Varying a minibinder against a tail fiber protein

The target is a tail fiber protein: MAYGISTWDANGVYNNYGIKPITVVGWNFLSAGQNSASFSYQVPPGMHVNYVISLDDGAISGPGRKIIASGNTITVTPTNSPEPNVYPSSNCYLIAYLEND

The starting binder is: SLNERMLVKEKIKELKKMAEEEGLKGEALKVIAAGVVNLFRDEPISTRTVELIKKAAEGEITKKELKELLDALEEALIKHGADEVIIN

Predicted starting complex, target first:
């Protein structure tokens, strides 16, 4: 499971800052307009869940999505506020992964 | 070899050749999928790329689809500023 990618820049300097060992634990689909969801995972001590999303061009009018990862849970809640972790309400995959604290 | 440090472009070409000739093993597919996710963690990725990642992780990816995912990996590595890479 601990396979990885190591990188070096054009000057031969190691630059693997954004490429760390991670474990993908889930992929979930959110339909356009679906602004409420909760996903929980089994998370070992010393780790936590995080996420990446895809964004599609299909966002509908109305509230956006606030997506928060905390501990072993990712929550999606509706919001009209422009704030961190708020996204258009499009068709969207949500990829969950584990990373070290 | 898979542990050899080489140019990104040449490594992707090597992986595409392996994918075409014999396919890639399940562990290699998982490394590629995790690599793309990790390299895109600070920005949204396309729905198509997510579908390819899912297929690779589940072992349900065709040779054509795997080459498409390897193109996405190459793009991500270049955007990351990588010139040389080891993928293992």
């Amino acid at each position: 499971m601990a396979y990885g990618i190591s990188t070096w820049d054009a000057n031969g300097v190691y630059n693997n800052y954004g490429i760390k060992p991670i474990t993908v634990v889930g992929w979930n689909f959110l339909s356009a307009g679906q602004n409420s969801a909760s996903f929980s995972y089994q998370v070992p001590p010393g780790m936590h869940v995080n996420y990446v999303i895809s964004l599609d061009d299909g966002a509908i009018s109305g509230p956006g999505r606030k997506i928060i990862a905390s501990g072993n849970t990712i929550t999606v809640t509706p919001t009209n506020s422009p704030e961190p972790n708020v996204y258009p309400s499009s068709n969207c995959y949500l990829i969950a992964y584990l990373e070290n604290d | 070899s898979l542990n050899e440090r080489m140019l990104v472009k040449e490594k992707i070409k090597e992986l595409k050749k392996m994918a075409e000739e014999e396919g890639l093993k399940g562990e290699a597919l998982k490394v590629i999928a995790a690599g793309v996710v990790n390299l895109f963690r600070d920005e949204p990725i396309s729905t198509r790329t997510v579908e390819l990642i899912k297929k690779a992780a589940e072992g349900e990816i065709t040779k054509k689809e795997l080459k498409e995912l390897l193109d996405a990996l190459e793009e991500a590595l270049i955007k990351h500023g990588a010139d040389e890479v080891i993928i293992n």

Every structure and outcome here is a computed view of the interface, and none is a laboratory measurement.

What happens when the starting binder takes Asn38Ser and Thr47Lys? Its Asn38 rests on target Ile19 and hydrogen-bonds to the backbone of target Lys20, while its Thr47 hydrogen-bonds to target Asp56 and touches target Tyr93.

Result: Predicted binding is about the same, so the starting binder remains the template, the best design so far on which each round builds. Ser38 meets target Ile22, and Lys47 keeps only target Tyr93. Both hydrogen bonds disappear, suggesting that neither is essential here.

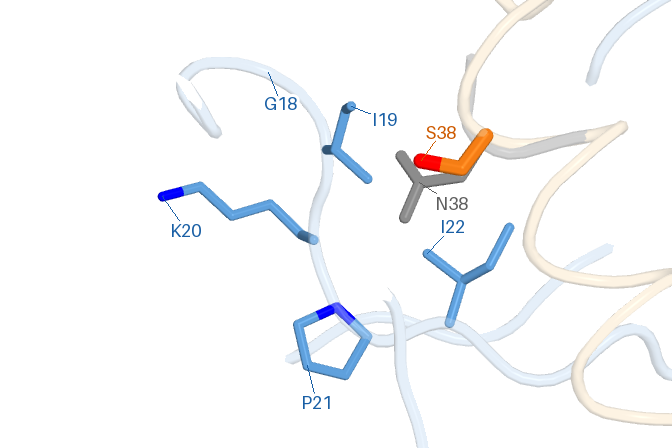
Asn38Ser near target Ile19, Lys20 and Ile22, with the old side chain gray, the new one orange and target residues blue. These views use one predicted model apiece and draw its polar contacts as dashes; the discussion ignores those that don't recur across predictions.

How do Thr47Tyr and Glu51Phe fare? Both sit in the binder's third helix, where Thr47 meets target Asp56 and Tyr93, and Glu51 only grazes that tyrosine.

Result: Predicted binding hardly moves, and the template stays. Tyr47 spreads across target Phe29, Leu55, Asp56, Cys92 and Tyr93, while Phe51 finds no lasting partner. Binder Pro44 and Ile45 lose their hold on target Leu55, which may offset the ring's wider reach.

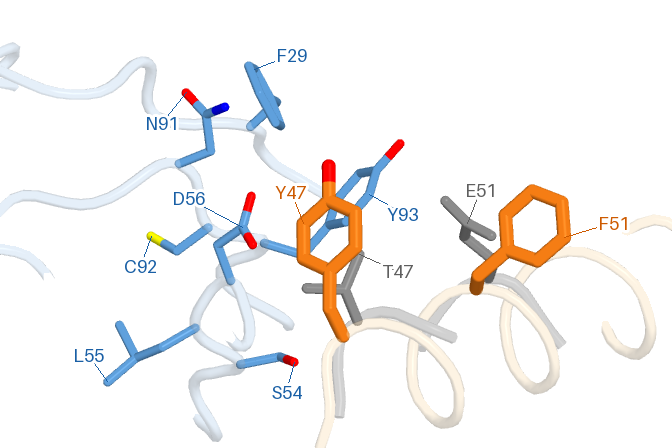
Thr47Tyr and Glu51Phe with target Phe29, Leu55, Asp56 and Tyr93.

What does Leu73Val do? Leu73, in the binder's fourth helix, just brushes target Ile5.

Result: The template stays, as predicted binding is essentially unchanged. The shorter valine has no consistent contact with the target. Some contacts shift elsewhere, but the leucine's light touch probably contributes little.

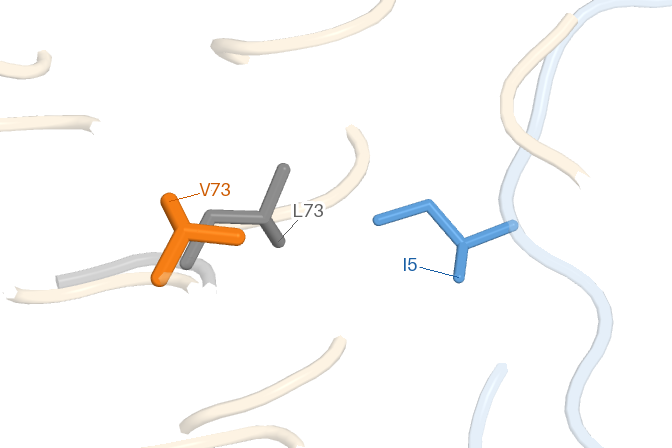
Leu73Val with target Ile5.

What comes of pairing Lys54Ile with Ala57Met? In the binder's third helix, Lys54 lies against target Trp27, which Ala57 scarcely reaches.

Result: Predicted binding is much stronger, and this becomes the template. Ile54 touches target Trp27 and Tyr93, and Met57 reaches target Val24. Binder Val37 also gains target Val24, and binder Ile53 gains target Ile95. Nonpolar side chains of this size probably cover the hydrophobic strands better than a charged lysine and a tiny alanine, though the round cannot divide the credit.

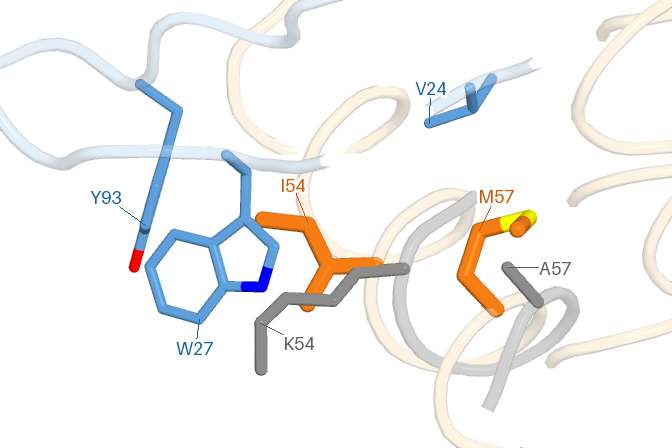
Lys54Ile and Ala57Met with target Val24, Trp27 and Tyr93.

What about Val50Ala, a turn earlier on that helix? Binder Val50 sits against target Ser54, Tyr93 and Ile95.

Result: The substitution makes predicted binding much stronger and joins the template. Ala50 keeps only target Tyr93, while binder Ile45 now settles against target Ser54. The branched valine may have crowded this spot, so that trimming it lets the helix and neighbouring loop sit more comfortably.

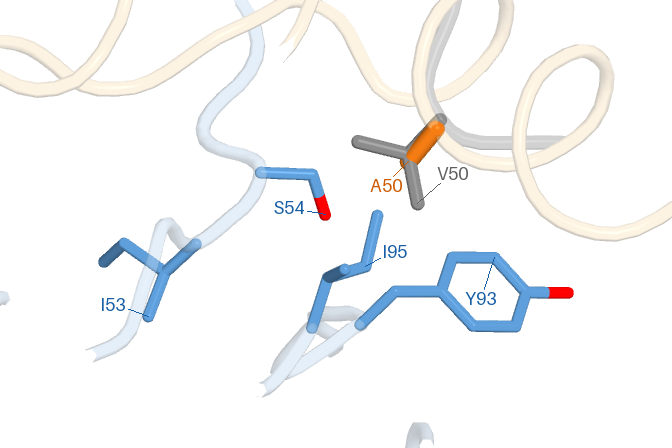
Val50Ala with target Ser54, Tyr93 and Ile95.

How does the binder's second helix respond to Val37Lys and Leu39Phe? Val37 nestles among target Ile22, Val24, Val52 and Tyr97, while binder Leu39 skims target Ile19.

Result: Binding is predicted to be much weaker, and the pair is dropped. Lys37 retains only target Ile22, Phe39 has no stable contact, and binder Asn38 loses its hydrogen bond to target Lys20. A long, charged side chain probably suits this hydrophobic hollow poorly, although Leu39Phe may share the blame.

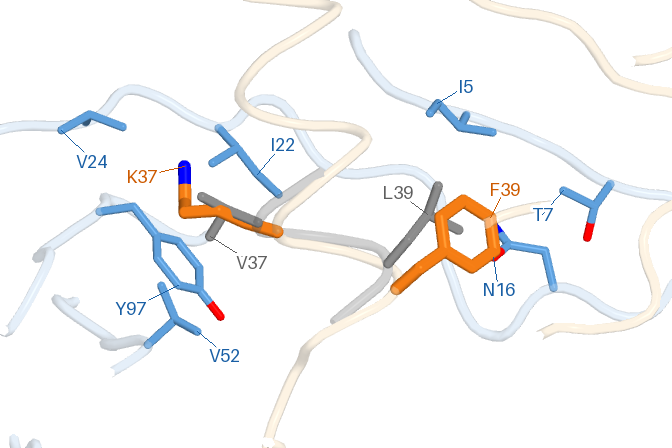
Val37Lys and Leu39Phe with target Ile5, Ile22, Val24, Val52 and Tyr97.

What follows from Leu39Glu and Ser46Gln? Binder Leu39 lightly touches target Ile19, and binder Ser46, in a loop, grazes target Ser54, Leu55 and Asp56.

Result: Predicted binding is weaker, so neither is kept. Glu39 makes no lasting contact, and Gln46 only brushes target Ser54. Binder His80 loses its hydrogen bond and packing with target Thr7. A new charge near hydrophobic target residues might disturb this region, but either substitution could be responsible.

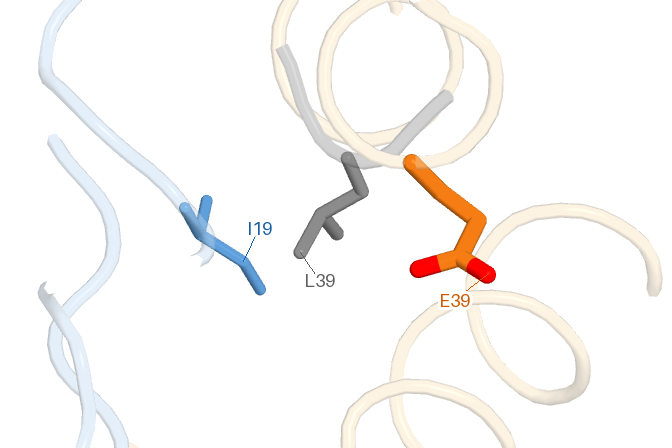
Leu39Glu with target Ile19.

Does Ile87Tyr make a difference? Ile87, in the binder's terminal strand, leans on target Ile5.

Result: Predicted binding stays level, and the template keeps isoleucine. Tyr87 touches the same target residue, and binder Asn88 adds a hydrogen bond to target Ser6. This strand pairs with the target through its backbone, which may explain why either large side chain serves.

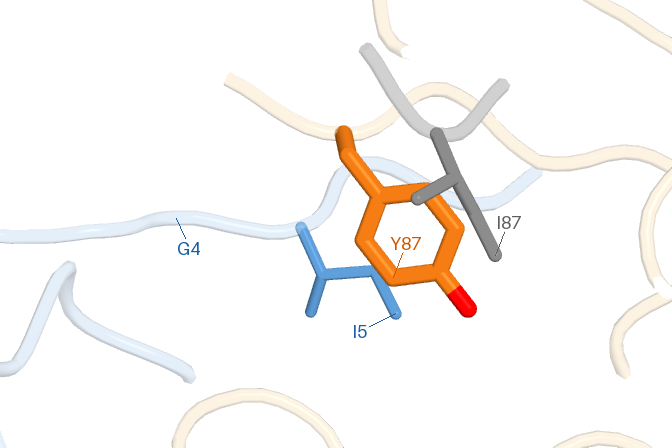
Ile87Tyr with target Gly4 and Ile5.

Where do Phe40Asn and Asp83Met lead? Binder Phe40 has a glancing contact with target Val52. Binder Asp83 shares a backbone hydrogen bond with target Trp8 and lies against target Asp9 and Ala10.

Result: Predicted binding is stronger, and both substitutions enter the template. Each new residue keeps its predecessor's contacts, and binder Asn38 loses target Ile19, so the contacts do not explain the gain. Removing a negative charge beside target Asp9 could ease repulsion, but neither substitution is tested alone.

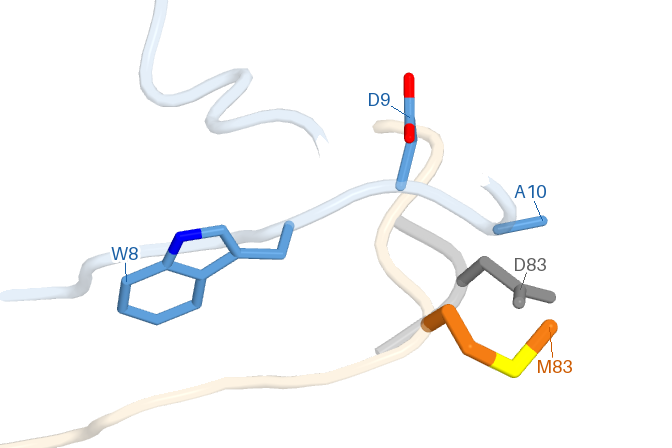
Asp83Met with target Trp8, Asp9 and Ala10.

What is the effect of Arg5Lys with Glu84Lys? Both binder residues meet target Trp8, Arg5 by resting against it and Glu84 through a hydrogen bond between backbones.

Result: There is little change in predicted binding, and the template stands. Both lysines preserve the earlier contacts. Lysine resembles arginine in being long and positive, and a backbone bond can survive a charge reversal, which likely accounts for the tolerance.

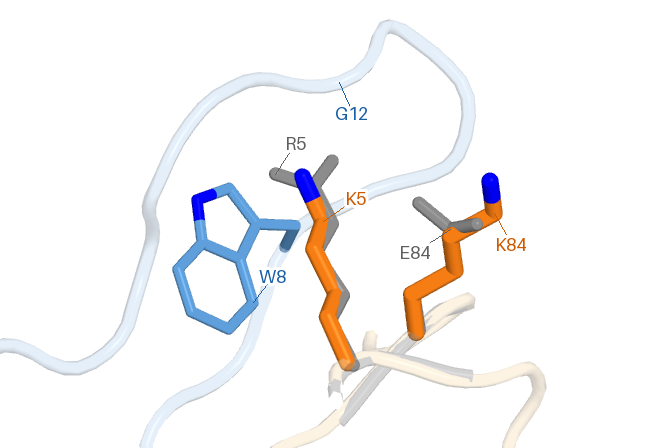
Arg5Lys and Glu84Lys with target Trp8 and Gly12.

How do Ala34Glu and Arg41Gly play out? Ala34, in the binder's second helix, touches target Tyr3 and Ile22. Arg41, in the following loop, lies on target Tyr97 and forms a salt bridge with target Glu99.

Result: The pair gives weaker predicted binding and is set aside. Glu34 reaches target Ile22, Thr23 and Val24, hydrogen-bonding to the valine's backbone, but Gly41 holds nothing. Binder Glu27 and Lys30 also lose interactions with target Tyr3. These losses, including the salt bridge, plausibly outweigh the gains.

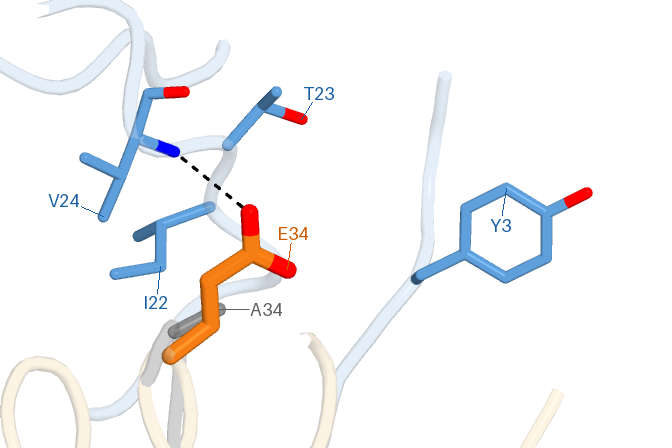
Ala34Glu with target Tyr3, Ile22, Thr23 and Val24.

What does Gly81Lys bring? Binder Gly81 lies in the loop before the terminal strand, where its backbone hydrogen-bonds to target Asn15.

Result: Predicted binding weakens, so glycine stays. Lys81 loses that bond and only skims target Trp8, while binder Arg5, Ala34 and Leu39 lose contacts too. Glycine allows backbone angles that other residues resist, and this turn may depend on them.

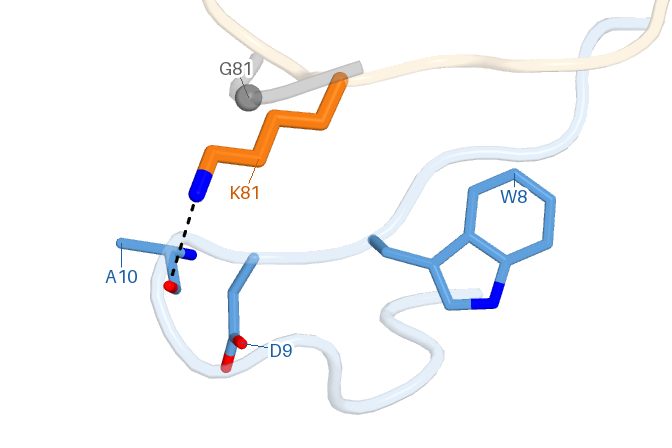
Gly81Lys with target Trp8, Asp9 and Ala10, the old binder overlaid on the new pose.

What if the binder's second helix takes Glu27Asp? Glu27 both rests against target Tyr3 and hydrogen-bonds to it.

Result: Predicted binding is comparable, leaving the template as it is. Asp27 keeps the charge but is shorter, and it no longer holds the tyrosine. That interaction therefore seems dispensable.

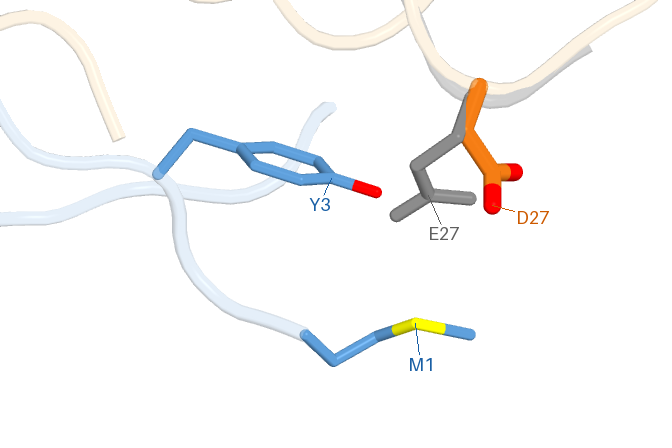
Glu27Asp with target Met1 and Tyr3.

How does the binder take Gly35Pro and Ile53Pro? Gly35, in its second helix, grazes target Ile5, and Ile53, in its third, presses on target Ile95.

Result: Much weaker predicted binding rules this pair out. Pro35 touches target Ile5, but Pro53 loses contact. Binder Ala34 parts from target Ile22, and binder Val37 trades target Tyr97 for Ile95. Proline lacks the backbone hydrogen that helices use for bonding, so either helix, or both, may be distorted.

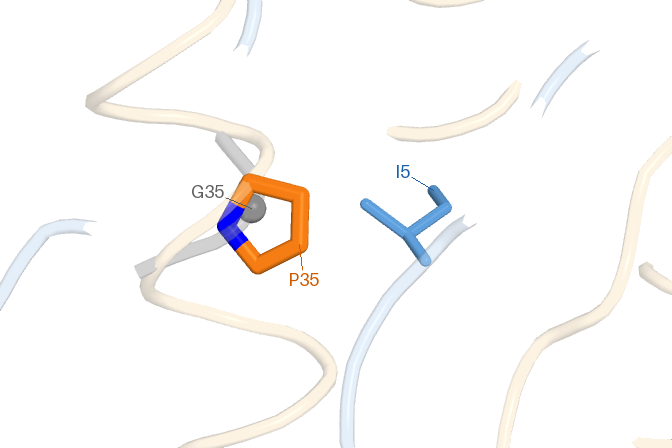
Gly35Pro with target Ile5.

What happens with Val37Met and Ile86Tyr? Binder Val37 contacts target Ile22, Val24, Val52 and Tyr97. Binder Ile86 pairs its backbone with target Ser6 and lies against target Trp8.

Result: Predicted binding is much weaker, and the template is retained. Tyr86 preserves the old contacts, and Met37 even adds target Ile95, but binder Arg41 slips off target Tyr97 and binder Leu39 off target Ile5. Methionine may be too large for the hollow, though this round does not isolate it.

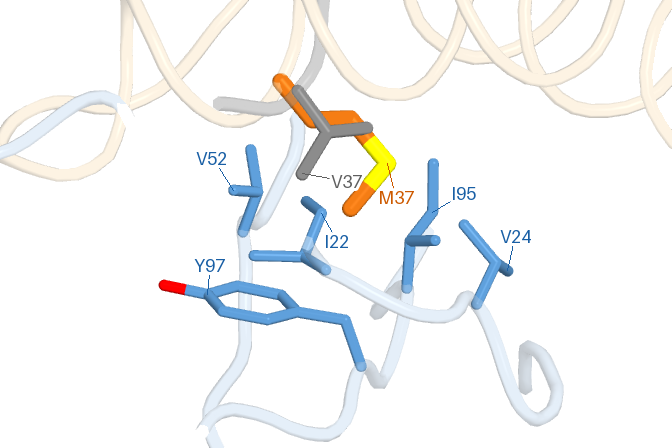
Val37Met with target Ile22, Val24, Val52, Ile95 and Tyr97.

What does Val37Phe do alone? It puts an aromatic ring where the binder's valine meets target Ile22, Val24, Val52 and Tyr97.

Result: Valine stays, because predicted binding is much weaker. Phe37 keeps those partners and adds target Ile95, while binder Glu27 and Lys30 lose target Tyr3. The ring probably nudges the helix out of place. Lysine, methionine and phenylalanine are all larger than valine, so a size limit would fit every variant tried here.

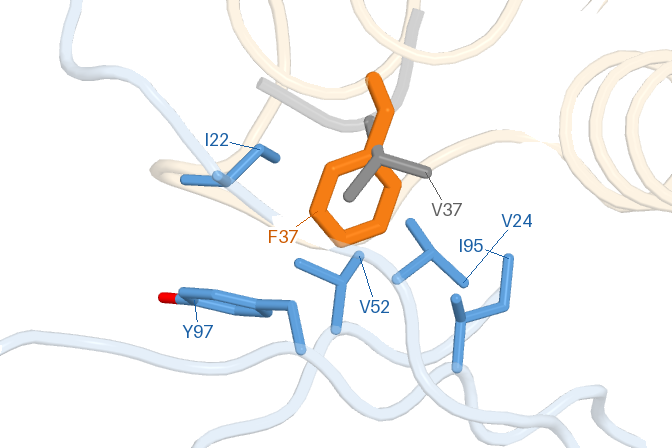
Val37Phe with target Ile22, Val24, Val52, Ile95 and Tyr97.

The best design overall carries Phe40Asn, Val50Ala, Lys54Ile, Ala57Met and Asp83Met. Its interface is modelled with confidence, and its predicted binding is much stronger than the starting binder's.

Its sequence is: SLNERMLVKEKIKELKKMAEEEGLKGEALKVIAAGVVNLNRDEPISTRTAELIIKAMEGEITKKELKELLDALEEALIKHGAMEVIIN

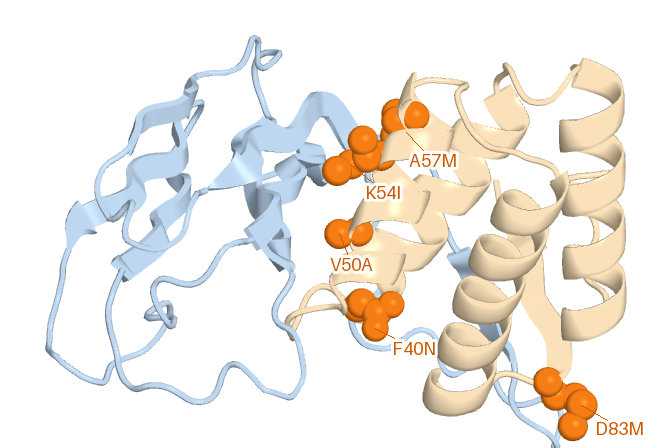
The whole final complex, with the target pale blue, the binder pale orange and side chains that differ from the start as orange spheres.

For this target, the predictions favor hydrophobic side chains of well-matched size. Binder position 37 does best with a compact valine among target Ile22, Val24, Val52 and Tyr97, and position 50 with a small alanine beside target Tyr93. Binder Ile54 and Met57, favored as a pair, cover target Trp27, Tyr93 and Val24. Binder Asn40 and Met83 are also favored together, for less clear reasons.

Around that core, the favored designs pair the backbone of binder Ile45 with target Ile53 and Leu55, and the binder's terminal stretch with target Gly4, Ser6 and Trp8. They keep glycine at binder position 81, binder His80 on target Thr7, and the salt bridge from binder Arg41 to target Glu99. Binder positions 27, 47, 84 and 87 appear more forgiving. The predictions argue against bulk at binder position 37 and, on the evidence of paired substitutions only, against prolines in the contacting helices and negative charge at binder positions 34 and 39.